Editing an antibody Fv against a FeoC domain protein

The starting design is an antibody Fv modelled against a transcriptional regulator HTH-type FeoC domain-containing protein from Gammaproteobacteria. All structures and outcomes here are computed, and none is measured. Numbering is sequential along each chain.

Target sequence: MILTRLKDHLVVNGRTNRTELAKIFGISEDGIDAMLTLWVAKGKISTTVSERPRLGQLNCDVYYRWNEEYELAVTVIN

Starting design: VH: QITLKESGPTLVKPTQTLTLTCTVSGFSVTSYNIHWIRQPPGKALEWLGVIHVTDLKSYNAAFMSRLTITKDNSKNQVVLTMNNMDPVDTATYYCARQDRNRWSLDYWGQGTLVTVSS VL: DIQMTQSPSSLSASVGDRVTITCKASQDIIYELAWYQQKPGKAPKLLIYDTSNRFTGVPDRFSGSGYGTDFTFTISSLQPEDIATYFCQQHYGGRFTFGQGTKLEIK

The predicted pose of the binder on its target:
Amino acid sequence: MILTRLKDHLVVNGRTNRTELAKIFGISEDGIDAMLTLWVAKGKISTTVSERPRLGQLNCDVYYRWNEEYELAVTVIN
Amino acid sequence: QITLKESGPTLVKPTQTLTLTCTVSGFSVTSYNIHWIRQPPGKALEWLGVIHVTDLKSYNAAFMSRLTITKDNSKNQVVLTMNNMDPVDTATYYCARQDRNRWSLDYWGQGTLVTVSS
Amino acid sequence: DIQMTQSPSSLSASVGDRVTITCKASQDIIYELAWYQQKPGKAPKLLIYDTSNRFTGVPDRFSGSGYGTDFTFTISSLQPEDIATYFCQQHYGGRFTFGQGTKLEIK
Repeated sequence: MILTRLKDHLVVNGRTNRTELAKIFGISEDGIDAMLTLWVAKGKISTTVSERPRLGQLNCDVYYRWNEEYELAVTVIN
Repeated sequence: QITLKESGPTLVKPTQTLTLTCTVSGFSVTSYNIHWIRQPPGKALEWLGVIHVTDLKSYNAAFMSRLTITKDNSKNQVVLTMNNMDPVDTATYYCARQDRNRWSLDYWGQGTLVTVSS
Repeated sequence: DIQMTQSPSSLSASVGDRVTITCKASQDIIYELAWYQQKPGKAPKLLIYDTSNRFTGVPDRFSGSGYGTDFTFTISSLQPEDIATYFCQQHYGGRFTFGQGTKLEIK
């Protein structure tokens, strides 16, 4: 059930911040990562990592996107 | 070879329901998301909604109560239905294809002008 | 909804000029932005996707840049066939919005 809801969210809303997914689904960011790990490994979800500084030290933002075609990709934005 | 074409009535009376059909060629509606966009004369483009390859739908909140998008995979068609038309809905209506792994609209139909008047 | 504000709303320039159009998002959209060209009486055509990538067949005089909320579209050397209205479009969050457009004319 929750995996289907996560997939449907990414299909409908596009690239979504990991922190936002964690908040929407009421689980930890590590929990989001664990649930999506198989789809990421198969290239059905791609990852974007923003390393831009925010308040203080490194504030790494992670985004997930559902792929209509299989694609193994991590994109880093600076 | 990739084409989309909007078809349906060009004149609709207030309160009537508009039905437009987008017929695509050169690709399948089972493989690409299809969007509807409109443009009132001399005004900005307005996104209406999308039907995904998974049959999930998203609509512009301003039109959500009167807008339905459906598709017929066997005919390679997507259908827009908009209830309770008003003269302010006079616009050119477009269907467009979404690039597979991007959220950009890479191919558009020519558009069809729909006039809503008495 | 995410609002997209283009500047300027209209622009007149000479052949060979560098033209710059800006687009500002009402919230952070990272790089989820496309640019379209619409000639009179025609459907829009995609020029730039994901802020800076030219679509197939688009001349390299067209470019885009930006991140977050502030985005720029540039024509490095204006040609007569570039007379059109240009729109930005965001796709962050699964609901699209377009800027109001910038009408470009040749002096």

Heavy-chain H52 and L56 rest on the target helix around V11, while heavy-chain R100 and N101 meet an acidic target loop containing E68, E69 and E71. Light-chain I30, Y31, E32 and Y67 cover target R15 and the nearby strands. Light-chain G93 and G94 form backbone hydrogen bonds with target N13. This design is the current lead.

The first edit is L to R at heavy-chain position 56, where leucine lies against target D8, V11 and V12. The design ranks lower. No reliable pose emerges, but a charged group probably suits the valine patch poorly.

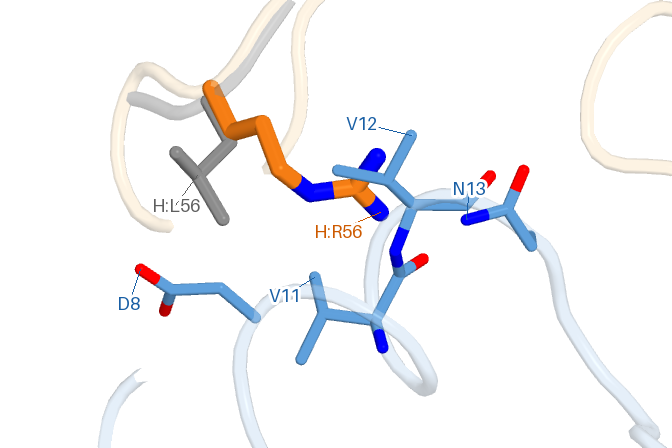
Heavy-chain L to R at position 56, overlaid on the earlier pose, with the old side chain gray, the new one orange and target D8, V11, V12 and N13 blue. Each close-up shows one of several predicted models, with close polar atoms joined by dashes; the text goes by what most predictions agree on, which may be fewer bonds.

Next is G to L at light-chain position 94, whose backbone bonds to target N13. This design ranks lower, and its placement is uncertain. The loop may need glycine's small size or flexibility.

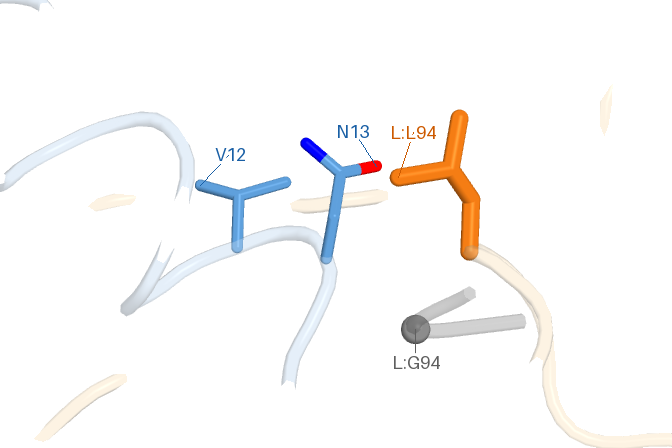
Light-chain G to L at position 94, overlaid on the earlier pose near target V12 and N13.

Heavy-chain L to Y at position 56 comes with heavy-chain R to Y at position 100. The leucine covers the target helix, and the arginine forms a salt bridge with target E69. The pair ranks far lower, without a dependable pose. Crowding and a lost charge pair could both contribute.

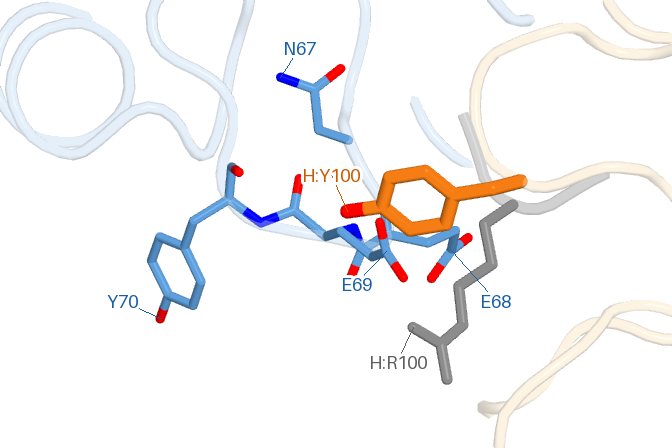
Heavy-chain R to Y at position 100, overlaid on the earlier pose near target N67 to Y70.

Light-chain E to D at position 32 shortens an acid paired with target R15. The design ranks higher and becomes the current lead. The salt bridge persists, while light-chain Y31 gains contact with target T75 and light-chain Y92 with target R15. A shorter side chain may let its neighbors settle closer.

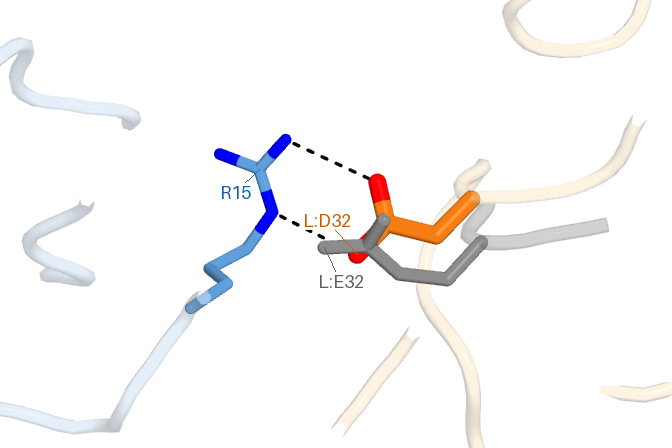
Light-chain E to D at position 32, beside target R15.

The next edit is I to L at light-chain position 30, which touches target Y63. It ranks higher and is carried forward. Leucine reaches target R15 as well as Y63, perhaps because it branches farther from the backbone. Hydrogen bonds appear from heavy-chain N33 to target E68, heavy-chain S58 to target V12 and light-chain Y92 to target R15, although light-chain Y31 loses its bond to target T48.

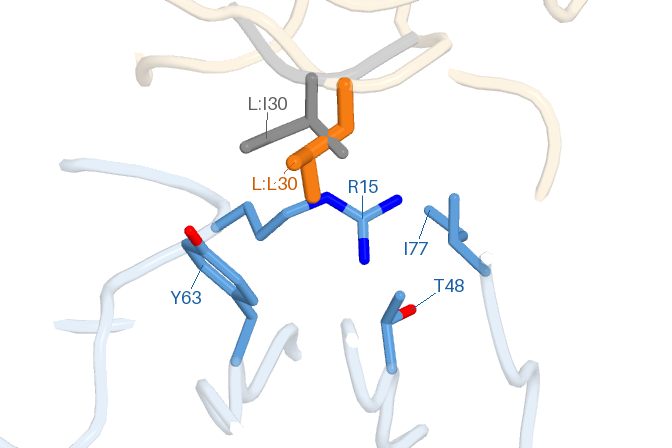
Light-chain I to L at position 30, among target R15, T48, Y63 and I77.

Heavy-chain V to T at position 53 accompanies light-chain Y to F at position 92. The valine grazes target E68, while the tyrosine lies against target R15 and Y63 and bonds backbone to backbone with R15. Ranking higher, this design becomes the current lead. Both positions keep their contacts, so the tyrosine hydroxyl seems dispensable, but the gain is unexplained and cannot be assigned to either edit.

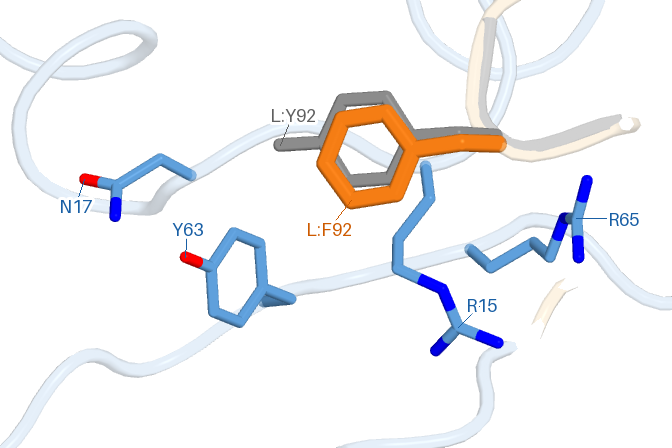
Light-chain Y to F at position 92, near target R15, Y63 and R65.

In the light chain, L to P at position 30 joins G to H at position 93. The leucine contacts target R15 and Y63, and the glycine by now only skims target N13 and G14. The result ranks far lower. Proline keeps only target Y63, histidine makes a backbone bond to target N13, and the heavy chain loses contacts with target V11, V12 and E68. Either edit might distort a loop and shift the Fv.

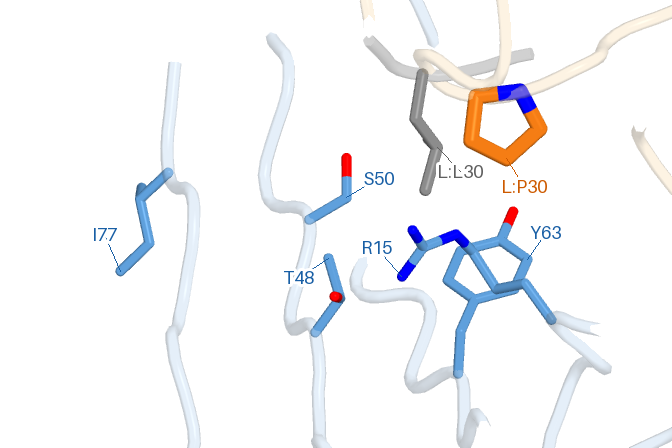
Light-chain L to P at position 30, near target R15 and Y63.

Light-chain L to D at position 30 replaces the same leucine against target R15 and Y63. This ranks far lower and yields no trustworthy pose. Despite the nearby arginine, the site appears to favor hydrophobic packing over an acid.

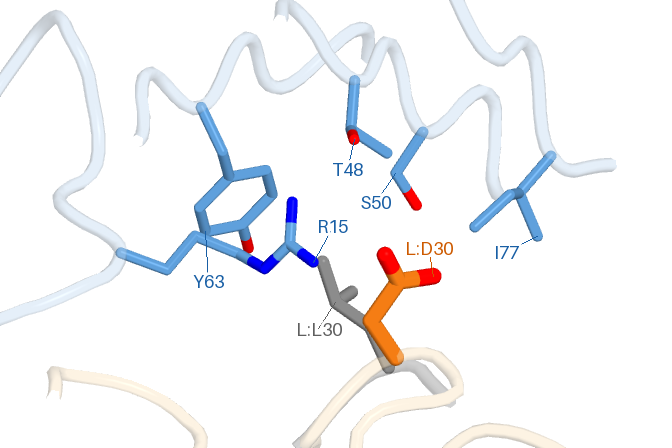
Light-chain L to D at position 30, overlaid on the earlier pose near target R15 and Y63.

Heavy-chain W to H at position 103 alters a ring that now rests on target R65. The rank is about the same, and the current lead stays. Histidine keeps that contact and bonds to target N67, possibly offsetting interactions lost elsewhere with target E68 and E69.

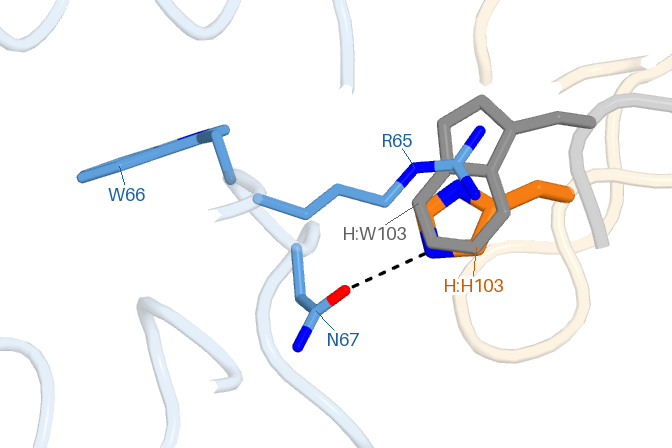
Heavy-chain W to H at position 103, with target R65, W66 and N67.

Next comes N to L at heavy-chain position 101. Asparagine touches target N67 and hydrogen-bonds to target E71 and the backbone of E68 and E69. The design ranks about level and is not kept. Leucine lies against target N67 and E71 and makes a backbone bond to target R65, while heavy-chain R102 pairs with target E71. These contacts may compensate for the lost bonds.

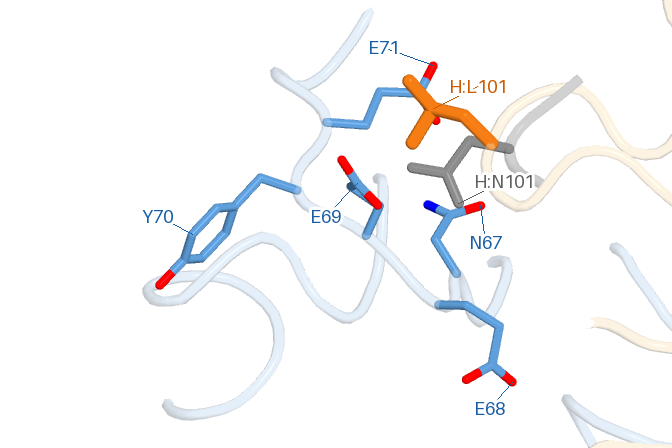
Heavy-chain N to L at position 101, along target N67 to E71.

Another design combines light-chain Y to F at position 31 and G to R at position 93. The tyrosine contacts target I77, and the glycine brushes target N13 and G14. Together they rank lower. Phenylalanine touches target R15, T48 and I77, and arginine pairs with target E20. However, heavy-chain contacts with target V11, V12 and E68 are lost, and heavy-chain R102, though paired with target E71, nears the like charge of target R65. Those costs may outweigh the local gains.

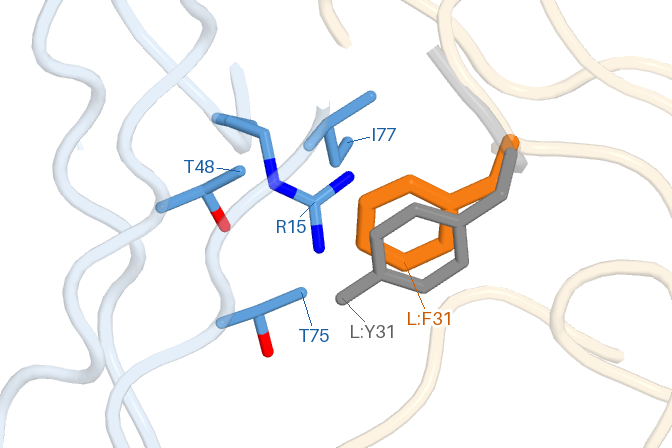
Light-chain Y to F at position 31, among target R15, T48, T75 and I77.

Heavy-chain W to Y at position 103 swaps the ring against target R65. The ranking barely moves, leaving the current lead in place. Tyrosine keeps the packing and bonds to the target W66 backbone, but light-chain D32 and H91 lose polar contacts with target R65, apparently an even trade.

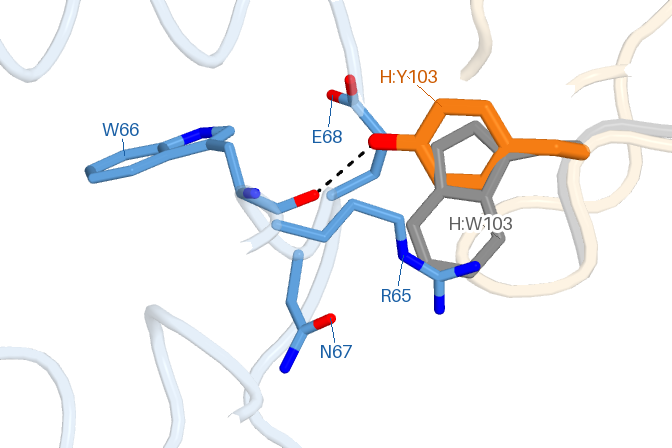
Heavy-chain W to Y at position 103, beside target R65 to E68.

The following edit is T to R at heavy-chain position 53, which just reaches target E68. It ranks lower. Arginine forms a salt bridge with that glutamate but also approaches target K44, where repulsion may outweigh the benefit.

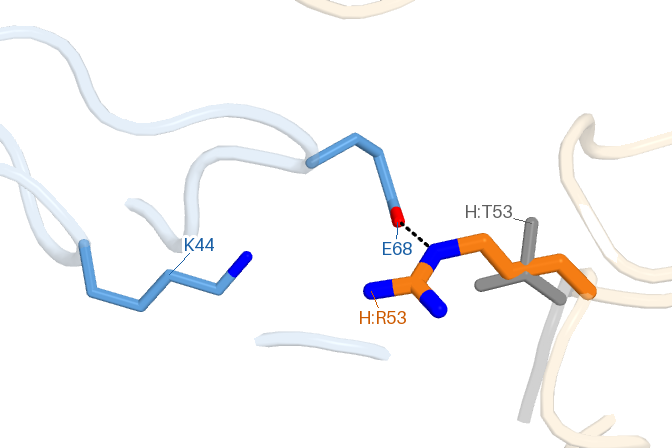
Heavy-chain T to R at position 53, with target K44 and E68.

Heavy-chain T to Q at position 54 comes with heavy-chain W to Q at position 103. The threonine grazes target K7 and V11, and the tryptophan rests on target R65. The design roughly ties with the current lead, which stays. Heavy-chain Q54 touches target V11 and bonds to target E68, and heavy-chain Q103 retains target R65. Any gain may be cancelled as heavy-chain N101 loses contacts with target N67, E68 and E69.

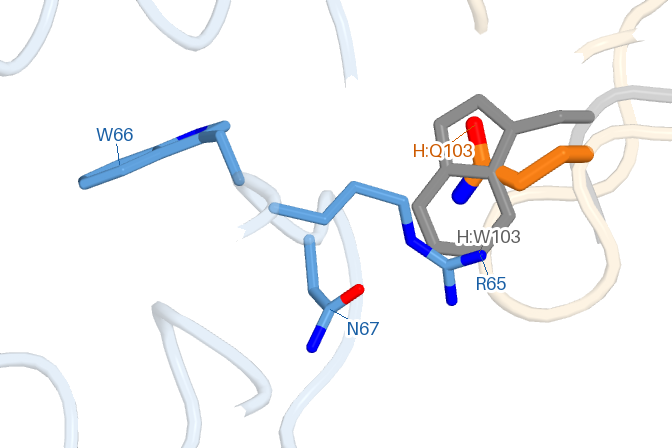
Heavy-chain W to Q at position 103, near target R65, W66 and N67.

Heavy-chain S to A at position 58 is paired with light-chain G to S at position 93. The old serine bonds to the target V12 backbone, and the glycine skims target N13 and G14. This design ranks higher and becomes the current lead. Both new residues only brush those same neighbors, while light-chain R95 gains a hydrogen bond to target N13. The benefit may be indirect, and neither edit can be credited alone.

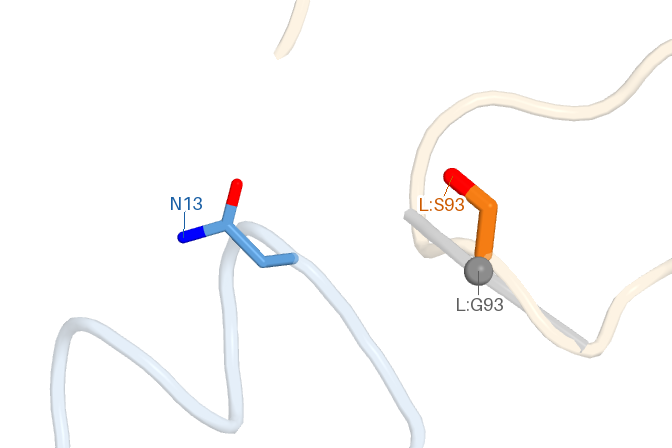
Light-chain G to S at position 93, beside target N13.

Heavy-chain W to N at position 103 accompanies light-chain S to Q at position 93. The tryptophan contacts target R65, and the serine lightly touches target N13 and G14. The combination ranks lower. Glutamine adds no contact, asparagine scarcely reaches target R65, and hydrogen bonds elsewhere to target R65 and E68 disappear. Reduced packing is a plausible cause, though the edits are not separated.

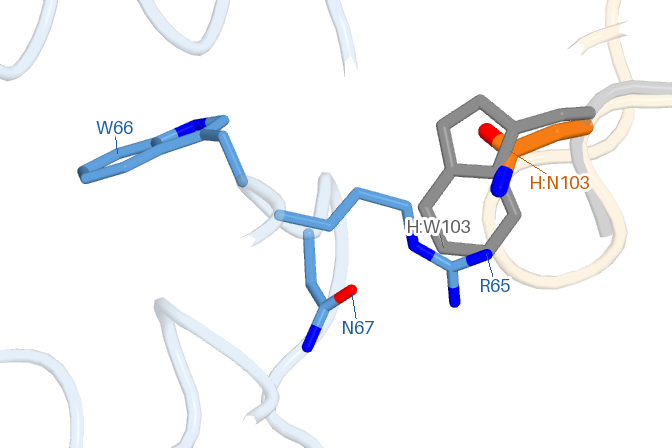
Heavy-chain W to N at position 103, with target R65, W66 and N67.

Heavy-chain N to K at position 101 replaces the asparagine bonded to target E68, E69 and E71. The rank is essentially unchanged, and the edit is not kept. Lysine rests on target E69 without a salt bridge, which may explain why the added charge brings no gain.

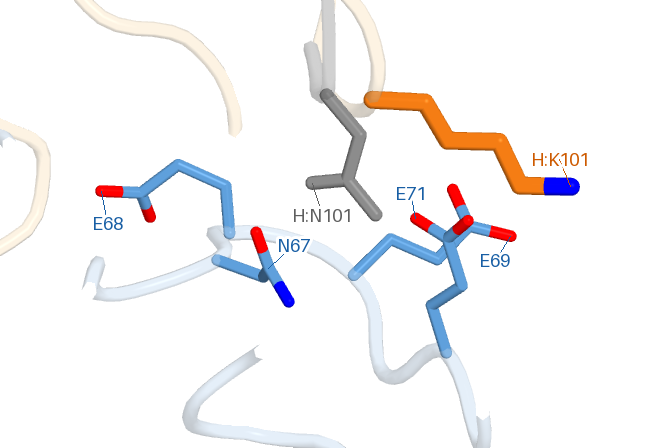
Heavy-chain N to K at position 101, near target N67, E68, E69 and E71.

Light-chain R to Q at position 95 changes a residue hydrogen-bonded to target N13. The design ranks lower. Glutamine makes no lasting target contact, probably because it is too short, and new heavy-chain bonds to target E68 do not appear to compensate.

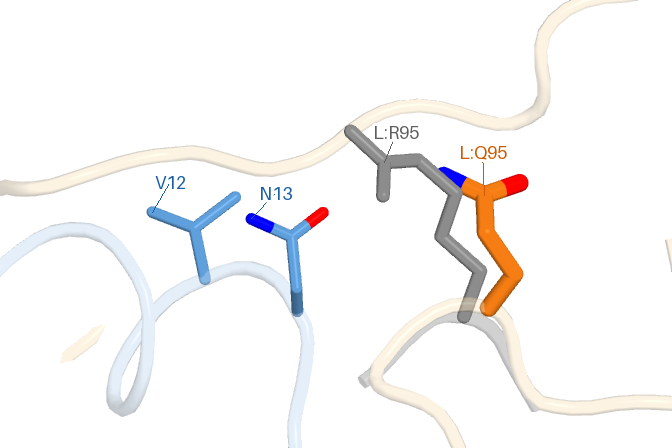
Light-chain R to Q at position 95, near target V12 and N13.

The best design overall carries heavy-chain V to T at position 53 and S to A at position 58, with light-chain I to L at position 30, E to D at position 32, Y to F at position 92 and G to S at position 93. It ranks far higher than the start, and its interface is predicted with confidence.

Final design: VH: QITLKESGPTLVKPTQTLTLTCTVSGFSVTSYNIHWIRQPPGKALEWLGVIHTTDLKAYNAAFMSRLTITKDNSKNQVVLTMNNMDPVDTATYYCARQDRNRWSLDYWGQGTLVTVSS VL: DIQMTQSPSSLSASVGDRVTITCKASQDILYDLAWYQQKPGKAPKLLIYDTSNRFTGVPDRFSGSGYGTDFTFTISSLQPEDIATYFCQQHFSGRFTFGQGTKLEIK

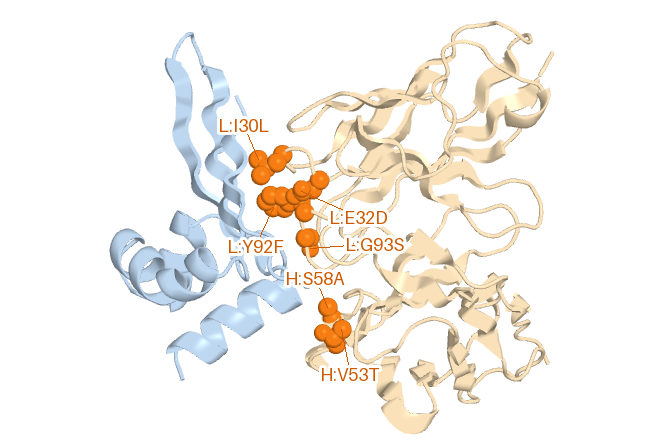
The final complex, with the target pale blue, the binder pale orange and side chains that differ from the start as orange spheres.

Around target R15, Y63 and R65, the predictions favor a short acid at light-chain position 32, leucine at light-chain position 30 and an aromatic ring at light-chain position 92. At target N13 they favor light-chain G94 for its backbone bond and light-chain R95 for its reach. Heavy-chain L56 suits the target's valine patch, and heavy-chain R100 complements target E69. Heavy-chain position 101 tolerates varied chemistry, and heavy-chain position 103 accepts several side chains that maintain packing against target R65.

The predictions disfavor aspartate at light-chain position 30, leucine at light-chain position 94 and arginine at heavy-chain position 53 or 56. Proline at light-chain position 30 and large residues at light-chain position 93 are also suspect, though they appear only in paired edits. Overall, predicted binding improves through conservative edits that keep both chains seated on the target.